The binder covers a surface of a bacterial DUF2590 family protein made of one face of a helix, a neighboring loop and parts of nearby strands. The helix offers leucine and isoleucine side chains flanked by positive charges, while the loop exposes backbone for hydrogen bonding.

Target sequence: MKYIDLLISNDDLTPDAGGIPEKIADRASIAQDLVHMIRESGLLTEMLANRDAGARRLNMIKITLAVDDDERIVPGTAEITETSLGTYLLTAETVDYGPLSMTLEA

The starting design, an 84-residue minibinder: SNVDVSKLSKKEKEELAARDYLILALPQKHDNAAAAELKEARKKNKKDDDDKDTQELISILEKQIAFYQNTMEKIRKEIAEIEA

Structure prediction before any mutation:
């Protein structure tokens, strides 16, 4: 039930330092933040509009770098795979809560 | 993950090292894959050295590899601190 847990969990974050990582309760909250960030970046939308596989590959790499830059993610552990056209599997290791896995649909 | 190893109990150190050994494989796998992709991109660039898409791919793969190598170095250093 990973995807259900990732989509349902919506923990409150304490606004004590302008940082989020001290109060992220579980990996589902981290995954929701990552999905939001990725969707707001426009990178997924560009991949849907772009039929060139090379251009999609560039955006996939940009997504992995953005995820690796999140302080709650162990750098270098993000991986994105195109499982079918318009569907992507994102995996990463969180610092405190173990592995996370989620499907992104463009 | 700047964990202060000196403040961990023996049990916490053992758990951290076990996790570090397991996750060390991830950036290594990703580094190997990125290195192979970079090699192919460089071969293509030699044949057509004015292809901007290939040059951008080379640049972003080099950045990605630097991330993986830095991560592996940090994890190996943490393991060494735990085992010292």
């Amino acid at each position: 039930m990973k995807y259900i847990d990732l989509l349902i969990s919506n923990d409150d974050l304490t606004p004590d330092a302008g940082g989020i990582p001290e109060k992220i309760a579980d990996r589902a909250s981290i995954a929701q933040d990552l999905v939001h960030m990725i969707r707001e970046s426009g990178l997924l939308t560009e991949m849907l509009a772009n039929r060139d596989a090379g251009a999609r590959r560039l955006n996939m790499i940009k997504i992995t770098l953005a995820v690796d830059d999140d302080e709650r993610i162990v750098p270098g552990t993000a991986e994105i795979t195109e499982t079918s056209l318009g569907t992507y599997l994102l995996t990463a290791e969180t610092v405190d809560y173990g592995p996370l896995s989620m499907t992104l649909e463009a | 993950s700047n964990v202060d190893v000196s403040k961990l109990s023996k049990k916490e150190k053992e758990e951290l090292a076990a996790r570090d050994y397991l996750i060390l494989a991830l950036p290594q796998k990703h580094d190997n894959a990125a290195a192979a992709e970079l090699k192919e991109a460089r071969k293509k660039n030699k044949k057509d050295d004015d292809d901007k898409d290939t040059q951008e791919l080379i640049s972003i793969l080099e950045k990605q590899i630097a991330f993986y190598q830095n991560t592996m170095e940090k994890i190996r250093k943490e393991i060494a601190e735990i085992e010292a």

The binder's first helix mainly meets the target's loops and strands, around T77, E79 and E93. Its second lies along target L58, I61 and L65 and reaches the loop at P75. All structures and outcomes here are computed rather than measured, with each substitution's effect inferred from how a structure prediction model rates the interface.

## Variant 1: D53Q

D53Q, in the binder's second helix, scores above the starting design. The aspartate has no stable contact with the target, whereas glutamine rests against G54 in the target's helix. The substitution also removes a negative charge near target D52, so relief of repulsion may matter as much as the new contact. This becomes the best design so far.

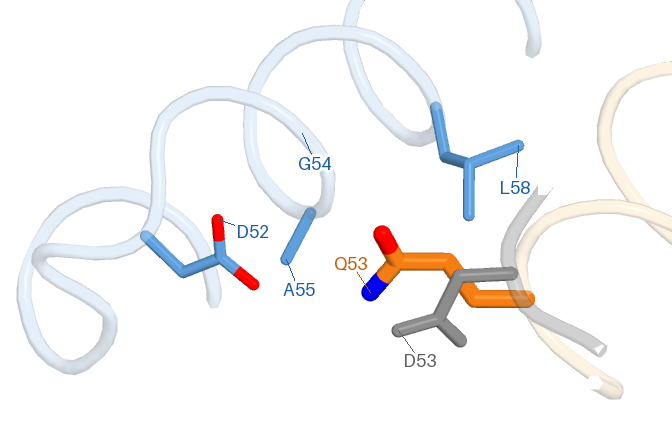
D53Q beside target D52, G54, A55 and L58, with the old side chain in gray, the new one in orange and target residues in blue. Dashes in these pictures mark polar contacts in a single prediction; the discussion ignores those that don't recur across predictions.

## Variant 2: R19M and Q64K

With R19M and Q64K added, predicted affinity falls steeply. Binder R19 normally hydrogen-bonds to the backbone of target V95, and binder Q64 bonds to target T64 while lying against I61 and L65. Methionine cannot replace the first bond, and lysine brings a charge onto a largely nonpolar patch. Either could be responsible, but the variant has no reliable modelled placement. Both are dropped.

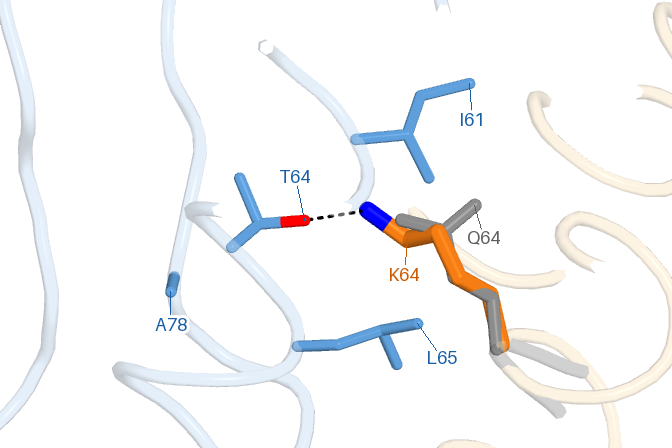
Q64K with target I61, T64, L65 and A78.

## Variant 3: E37Q and I60Y

Combining E37Q with I60Y gives a far poorer predicted binder, and neither is kept. Binder E37 forms a salt bridge with target R57, which neutral glutamine cannot do. Binder I60 nestles among target I61, K62 and L65, where tyrosine may be too bulky. The variant's position on the target is uncertain, so both explanations are tentative.

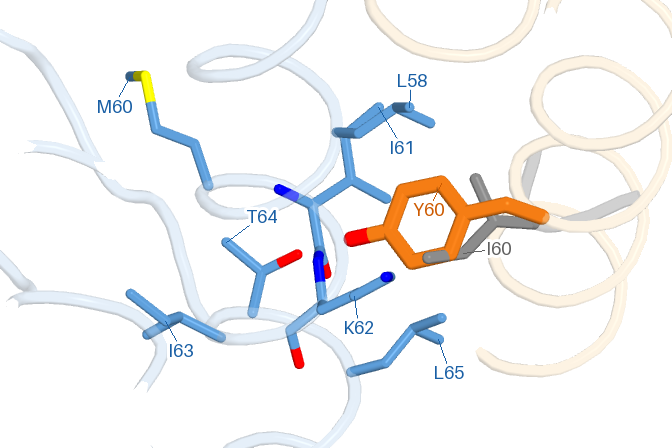
I60Y overlaid on the earlier design's pose, with target L58 and M60 through L65.

## Variant 4: P27L and I60L

Predicted affinity rises sharply with P27L and I60L. In the binder's first helix, P27 touches target G76, and leucine extends that contact to T77. Proline lacks the backbone hydrogen that helical bonding needs, so replacing it plausibly steadies the helix too.

At binder position 60, leucine keeps target I61 and K62 but trades L65 for L58. Binder R19 also gains a salt bridge to target E93. This comparison alone cannot divide the credit, and both substitutions join the best design so far.

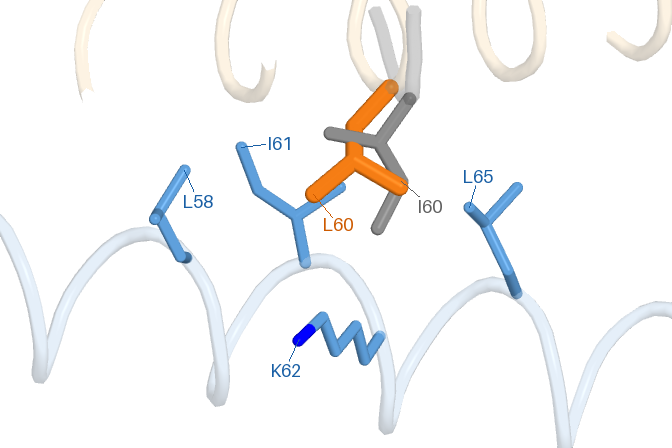
I60L among target L58, I61, K62 and L65.

## Variant 5: Q53M and F67I

Together, Q53M and F67I are expected to enhance affinity, and both are carried forward. Methionine gives up glutamine's hydrogen bond to target D52 but lies across D52, G54, A55 and L58. Farther along the second helix, isoleucine retains target P75 while losing phenylalanine's contacts with target L65 and D68. Binder L27 also slips away from target T77. These mixed changes leave the source of the gain unclear.

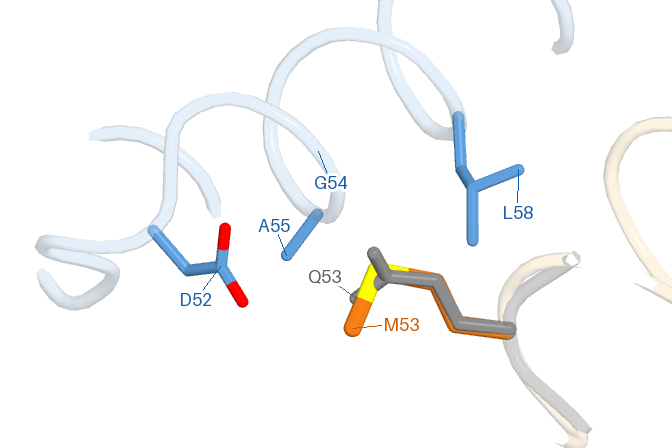
Q53M next to target D52, G54, A55 and L58.

## Variant 6: M53Y and L57R

M53Y with L57R scores about level with the best design so far, which stays in place. Tyrosine touches target D52 and A55 but loses G54 and L58. The binder's new arginine leaves target L58 for target R57 and I61, and binder L60 picks up target L65. The gains and losses may roughly cancel.

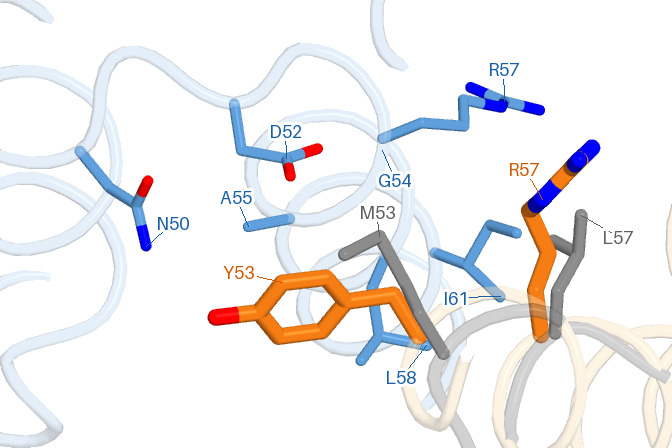
M53Y and L57R with target D52, A55, R57, L58, I61 and their neighbors.

## Variant 7: K29Y

K29Y is predicted to be harmless, but brings no gain and is not adopted. Lysine and tyrosine each only graze target E79, suggesting that this first-helix position is too peripheral for either a charge or a ring to matter much.

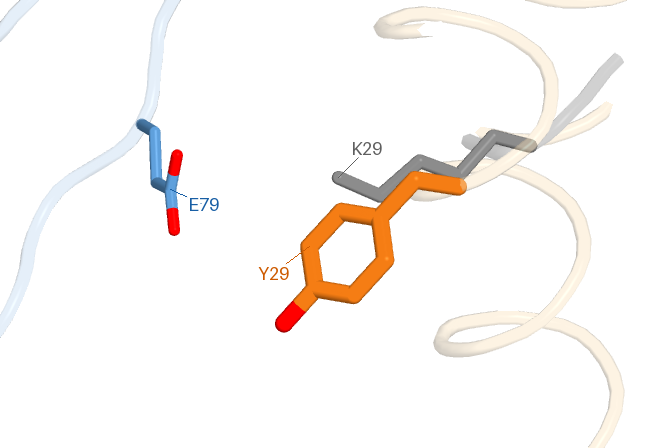
K29Y near target E79.

## Variant 8: L61V

L61V leaves predicted affinity essentially unchanged. The binder's leucine sits against target I61, which the shorter valine scarcely reaches. That contact appears to contribute little by itself, although leucine remains in the design.

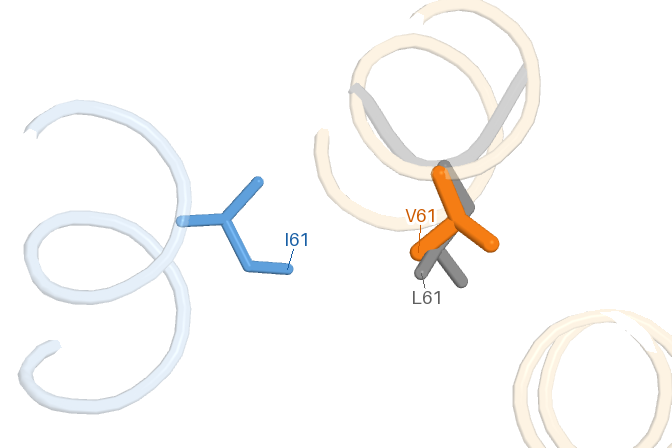
Binder substitution L61V opposite target I61.

## Variant 9: A36K and N45Q

Neither a better nor a poorer predicted binder emerges from A36K and N45Q, so they are set aside. These first-helix positions make no lasting target contact before or after substitution, which probably explains their tolerance.

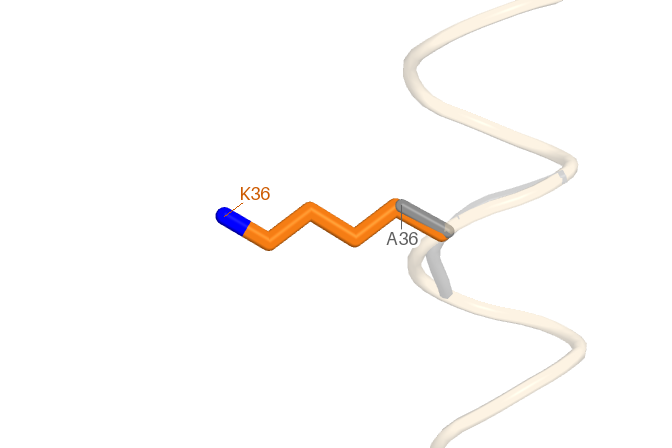
A36K, with no target residue close enough to draw.

## Variant 10: L60I

Restoring the original isoleucine with L60I makes little difference to predicted affinity. It touches target L58, I61 and K62, as leucine does, and adds L65. Since either aliphatic side chain serves here, P27L is the likelier source of the large gain in variant 4. The design keeps L60.

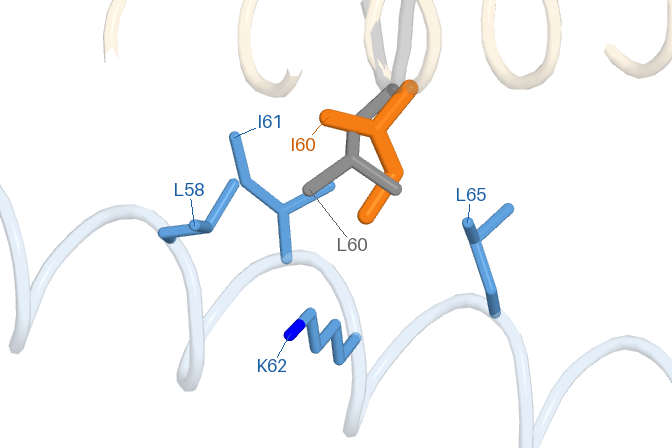
L60I surrounded by target L58, I61, K62 and L65.

## Variant 11: M53A

M53A scores on a par with the best design so far. Alanine only brushes target L58, surrendering methionine's contacts with D52, G54 and A55. Broad coverage here therefore seems dispensable, and avoiding the original aspartate may be what counts. It also hints that F67I helped in variant 5, though that substitution is never tested alone. Methionine stays.

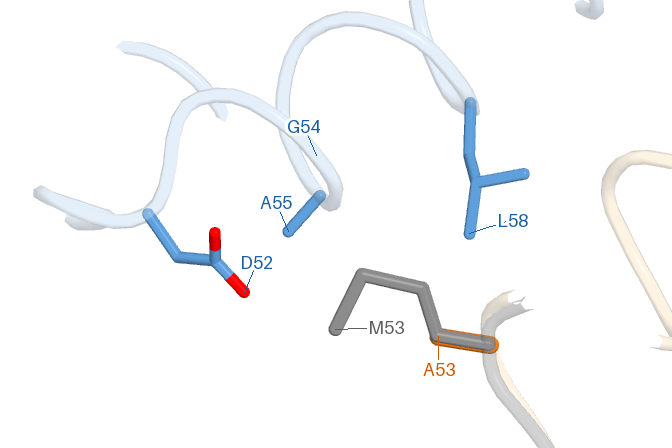
M53A alongside target D52, G54, A55 and L58.

## Variant 12: K63L and T71M

Predicted affinity holds steady under K63L and T71M, and neither is retained. Leucine meets target L65 just as lysine does. Methionine loses threonine's hydrogen bond to the backbone of target P75 but rests against both V74 and P75, so nonpolar contact may make up for the bond.

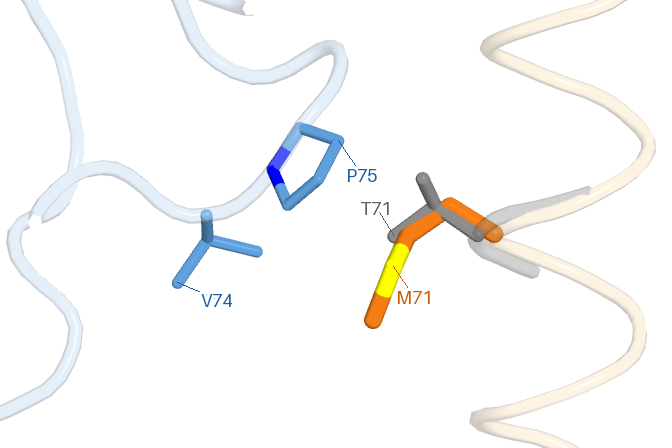
T71M beside target V74 and P75.

## Variant 13: Q28Y and Y68L

Q28Y plus Y68L is expected to have little effect on affinity and is not taken forward. Binder position 28 makes no consistent contact either way, and leucine at 68 still covers target G76, suggesting that the ring is unnecessary. Elsewhere, binder L27 regains target T77, while binder Q64 loses its packing against target I61 and L65.

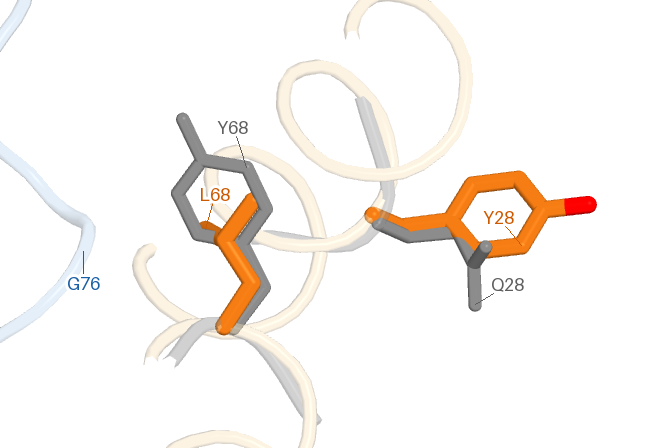
Y68L and Q28Y, shown with target G76.

## Variant 14: H30F and Q64L

The pair H30F and Q64L scores about the same as the best design so far, which is kept. Phenylalanine lies against target T77 and E79 without histidine's hydrogen bonds to E79 and the G76 backbone. Leucine preserves contact with target I61 and L65 but cannot bond to T64. Target T77 also switches from binder L26 to L27. Nonpolar packing can apparently stand in for these polar interactions.

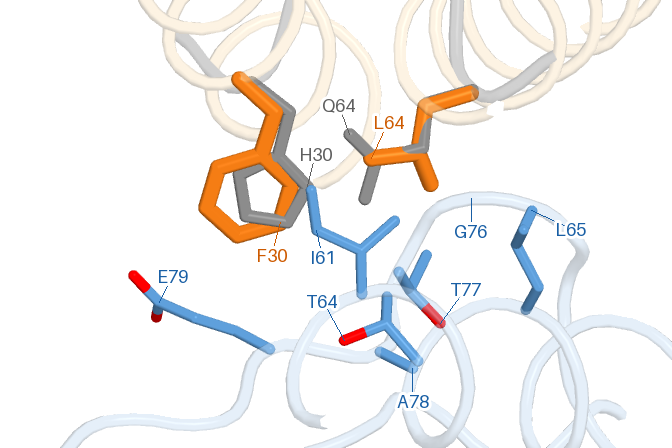
H30F and Q64L with target I61, T64, L65 and G76 through E79.

## Variant 15: L57M and T71N

L57M and T71N are predicted to be neutral together and are left out. Methionine reaches beyond target L58 to R57 and I61. Asparagine maintains the bond to the target's P75 backbone but loses threonine's packing there. Meanwhile, binder L60 gains target L65 and binder M53 loses target L58, so contact seems merely redistributed.

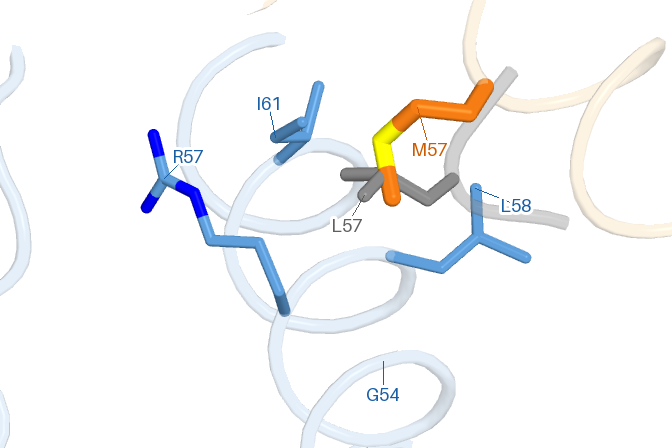
L57M facing target G54, R57, L58 and I61.

## Variant 16: E37D

With E37D, predicted affinity hardly moves. The shorter acid still forms the salt bridge to target R57, suggesting that this pairing tolerates a change in reach. Binder L57 gains contact with that arginine, while binder L61 loses target I61. Glutamate is retained.

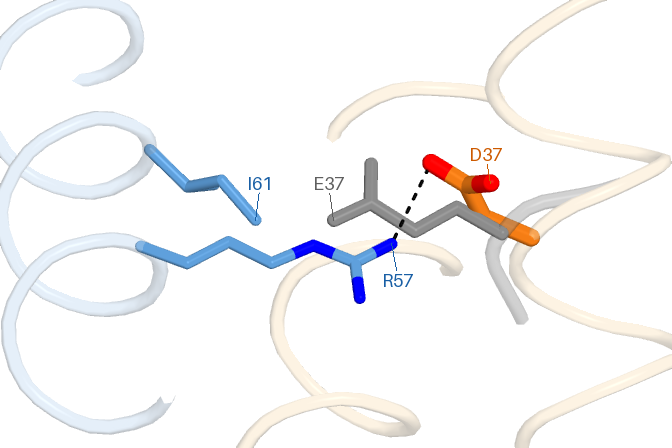
E37D with target R57 and I61.

## Variant 17: L26K

L26K yields a comparable predicted binder and is not adopted. Leucine leans on target T77, whereas lysine only skims T77 and E93. The leucine contact appears expendable, and the added positive charge finds no firm partner in the target's glutamate.

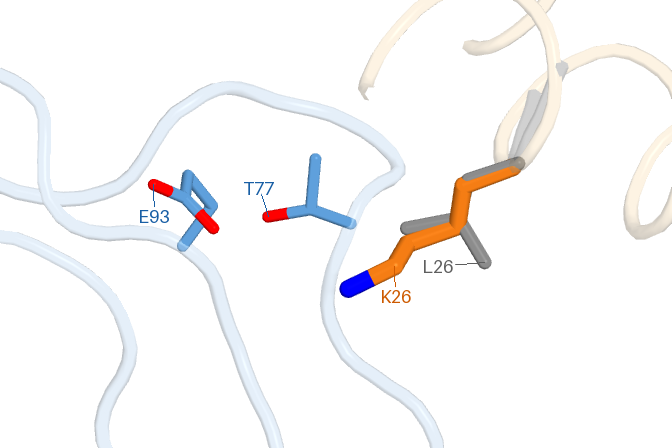
L26K near target T77 and E93, with the old binder overlaid on the new pose.

## Variant 18: R19Y and L61P

R19Y with L61P scores far below the best design so far and is discarded. Binder R19 hydrogen-bonds to the backbone of target T94 and V95, an arrangement tyrosine is unlikely to reproduce. Binder L61 touches target I61, but valine is tolerated there, so any harm from proline more likely comes from distorting the second helix. No dependable complex is predicted, and the two effects cannot be separated.

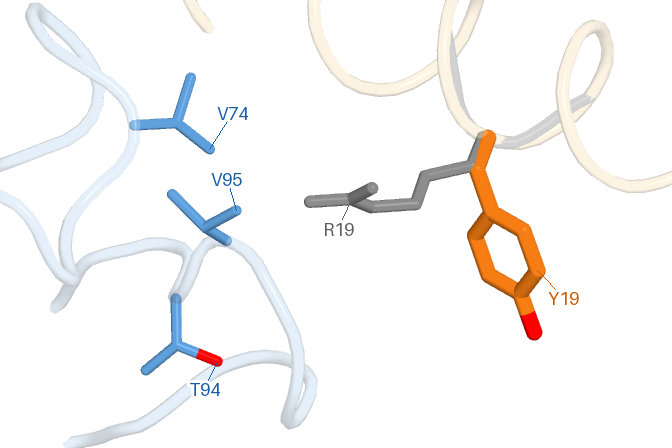
R19Y superimposed on the earlier design's pose, with target V74, T94 and V95.

## Variant 19: L27Q and E56F

L27Q and E56F are predicted to be very harmful as a pair, and neither is kept. Glutamine puts a polar group where binder L27 covers target G76. Binder E56 lies against target L58 and forms a salt bridge with K62, which phenylalanine cannot preserve. Either change might explain the drop, but the model cannot place this variant with confidence.

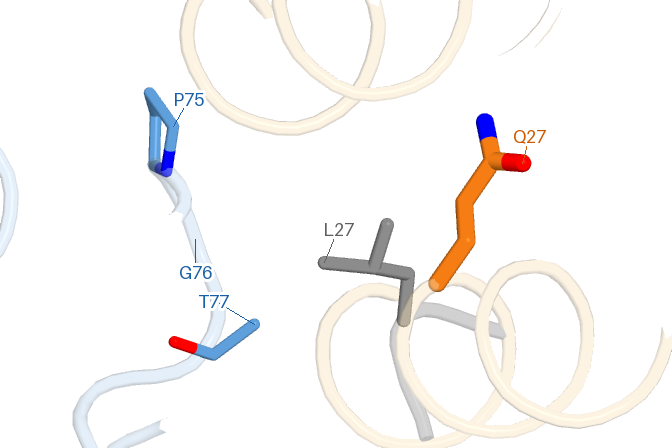
L27Q laid over the earlier design's pose, with target P75, G76 and T77.

## What this target wants from a binder

The best design overall is variant 5, which scores far above the start and differs from it by P27L, D53M, I60L and F67I.

Final sequence: SNVDVSKLSKKEKEELAARDYLILALLQKHDNAAAAELKEARKKNKKDDDDKMTQELISLLEKQIAIYQNTMEKIRKEIAEIEA

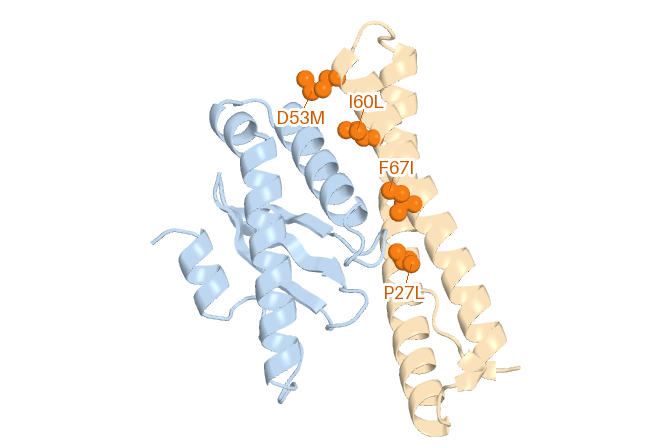
The final complex, with the target in pale blue, the binder in pale orange and side chains that differ from the start as orange spheres.

Against the target's helix, the predictions favor leucine or isoleucine at binder position 60, meeting target L58, I61 and K62, and an uncharged glutamine or leucine at binder position 64. Near target D52, they favor a neutral residue at binder position 53, where size matters little.

Over the target's P75 to T77 loop, they favor leucine at binder position 27, probably the most valuable substitution in the series. Binder H30, I67, Y68 and T71 complete that cover, with nonpolar alternatives tolerated at 30, 68 and 71.

Around these patches, the best-scoring designs keep binder R19 by the backbone of target T94 and V95, an acid at binder position 37 for target R57, and binder E56 for target K62. The predictions argue against losing those charges, and against helical prolines, a bulky ring at binder position 60, lysine at 64 or glutamine at 27. Each steep loss involves paired substitutions, however, so these warnings are firmer for the combinations than for any single residue.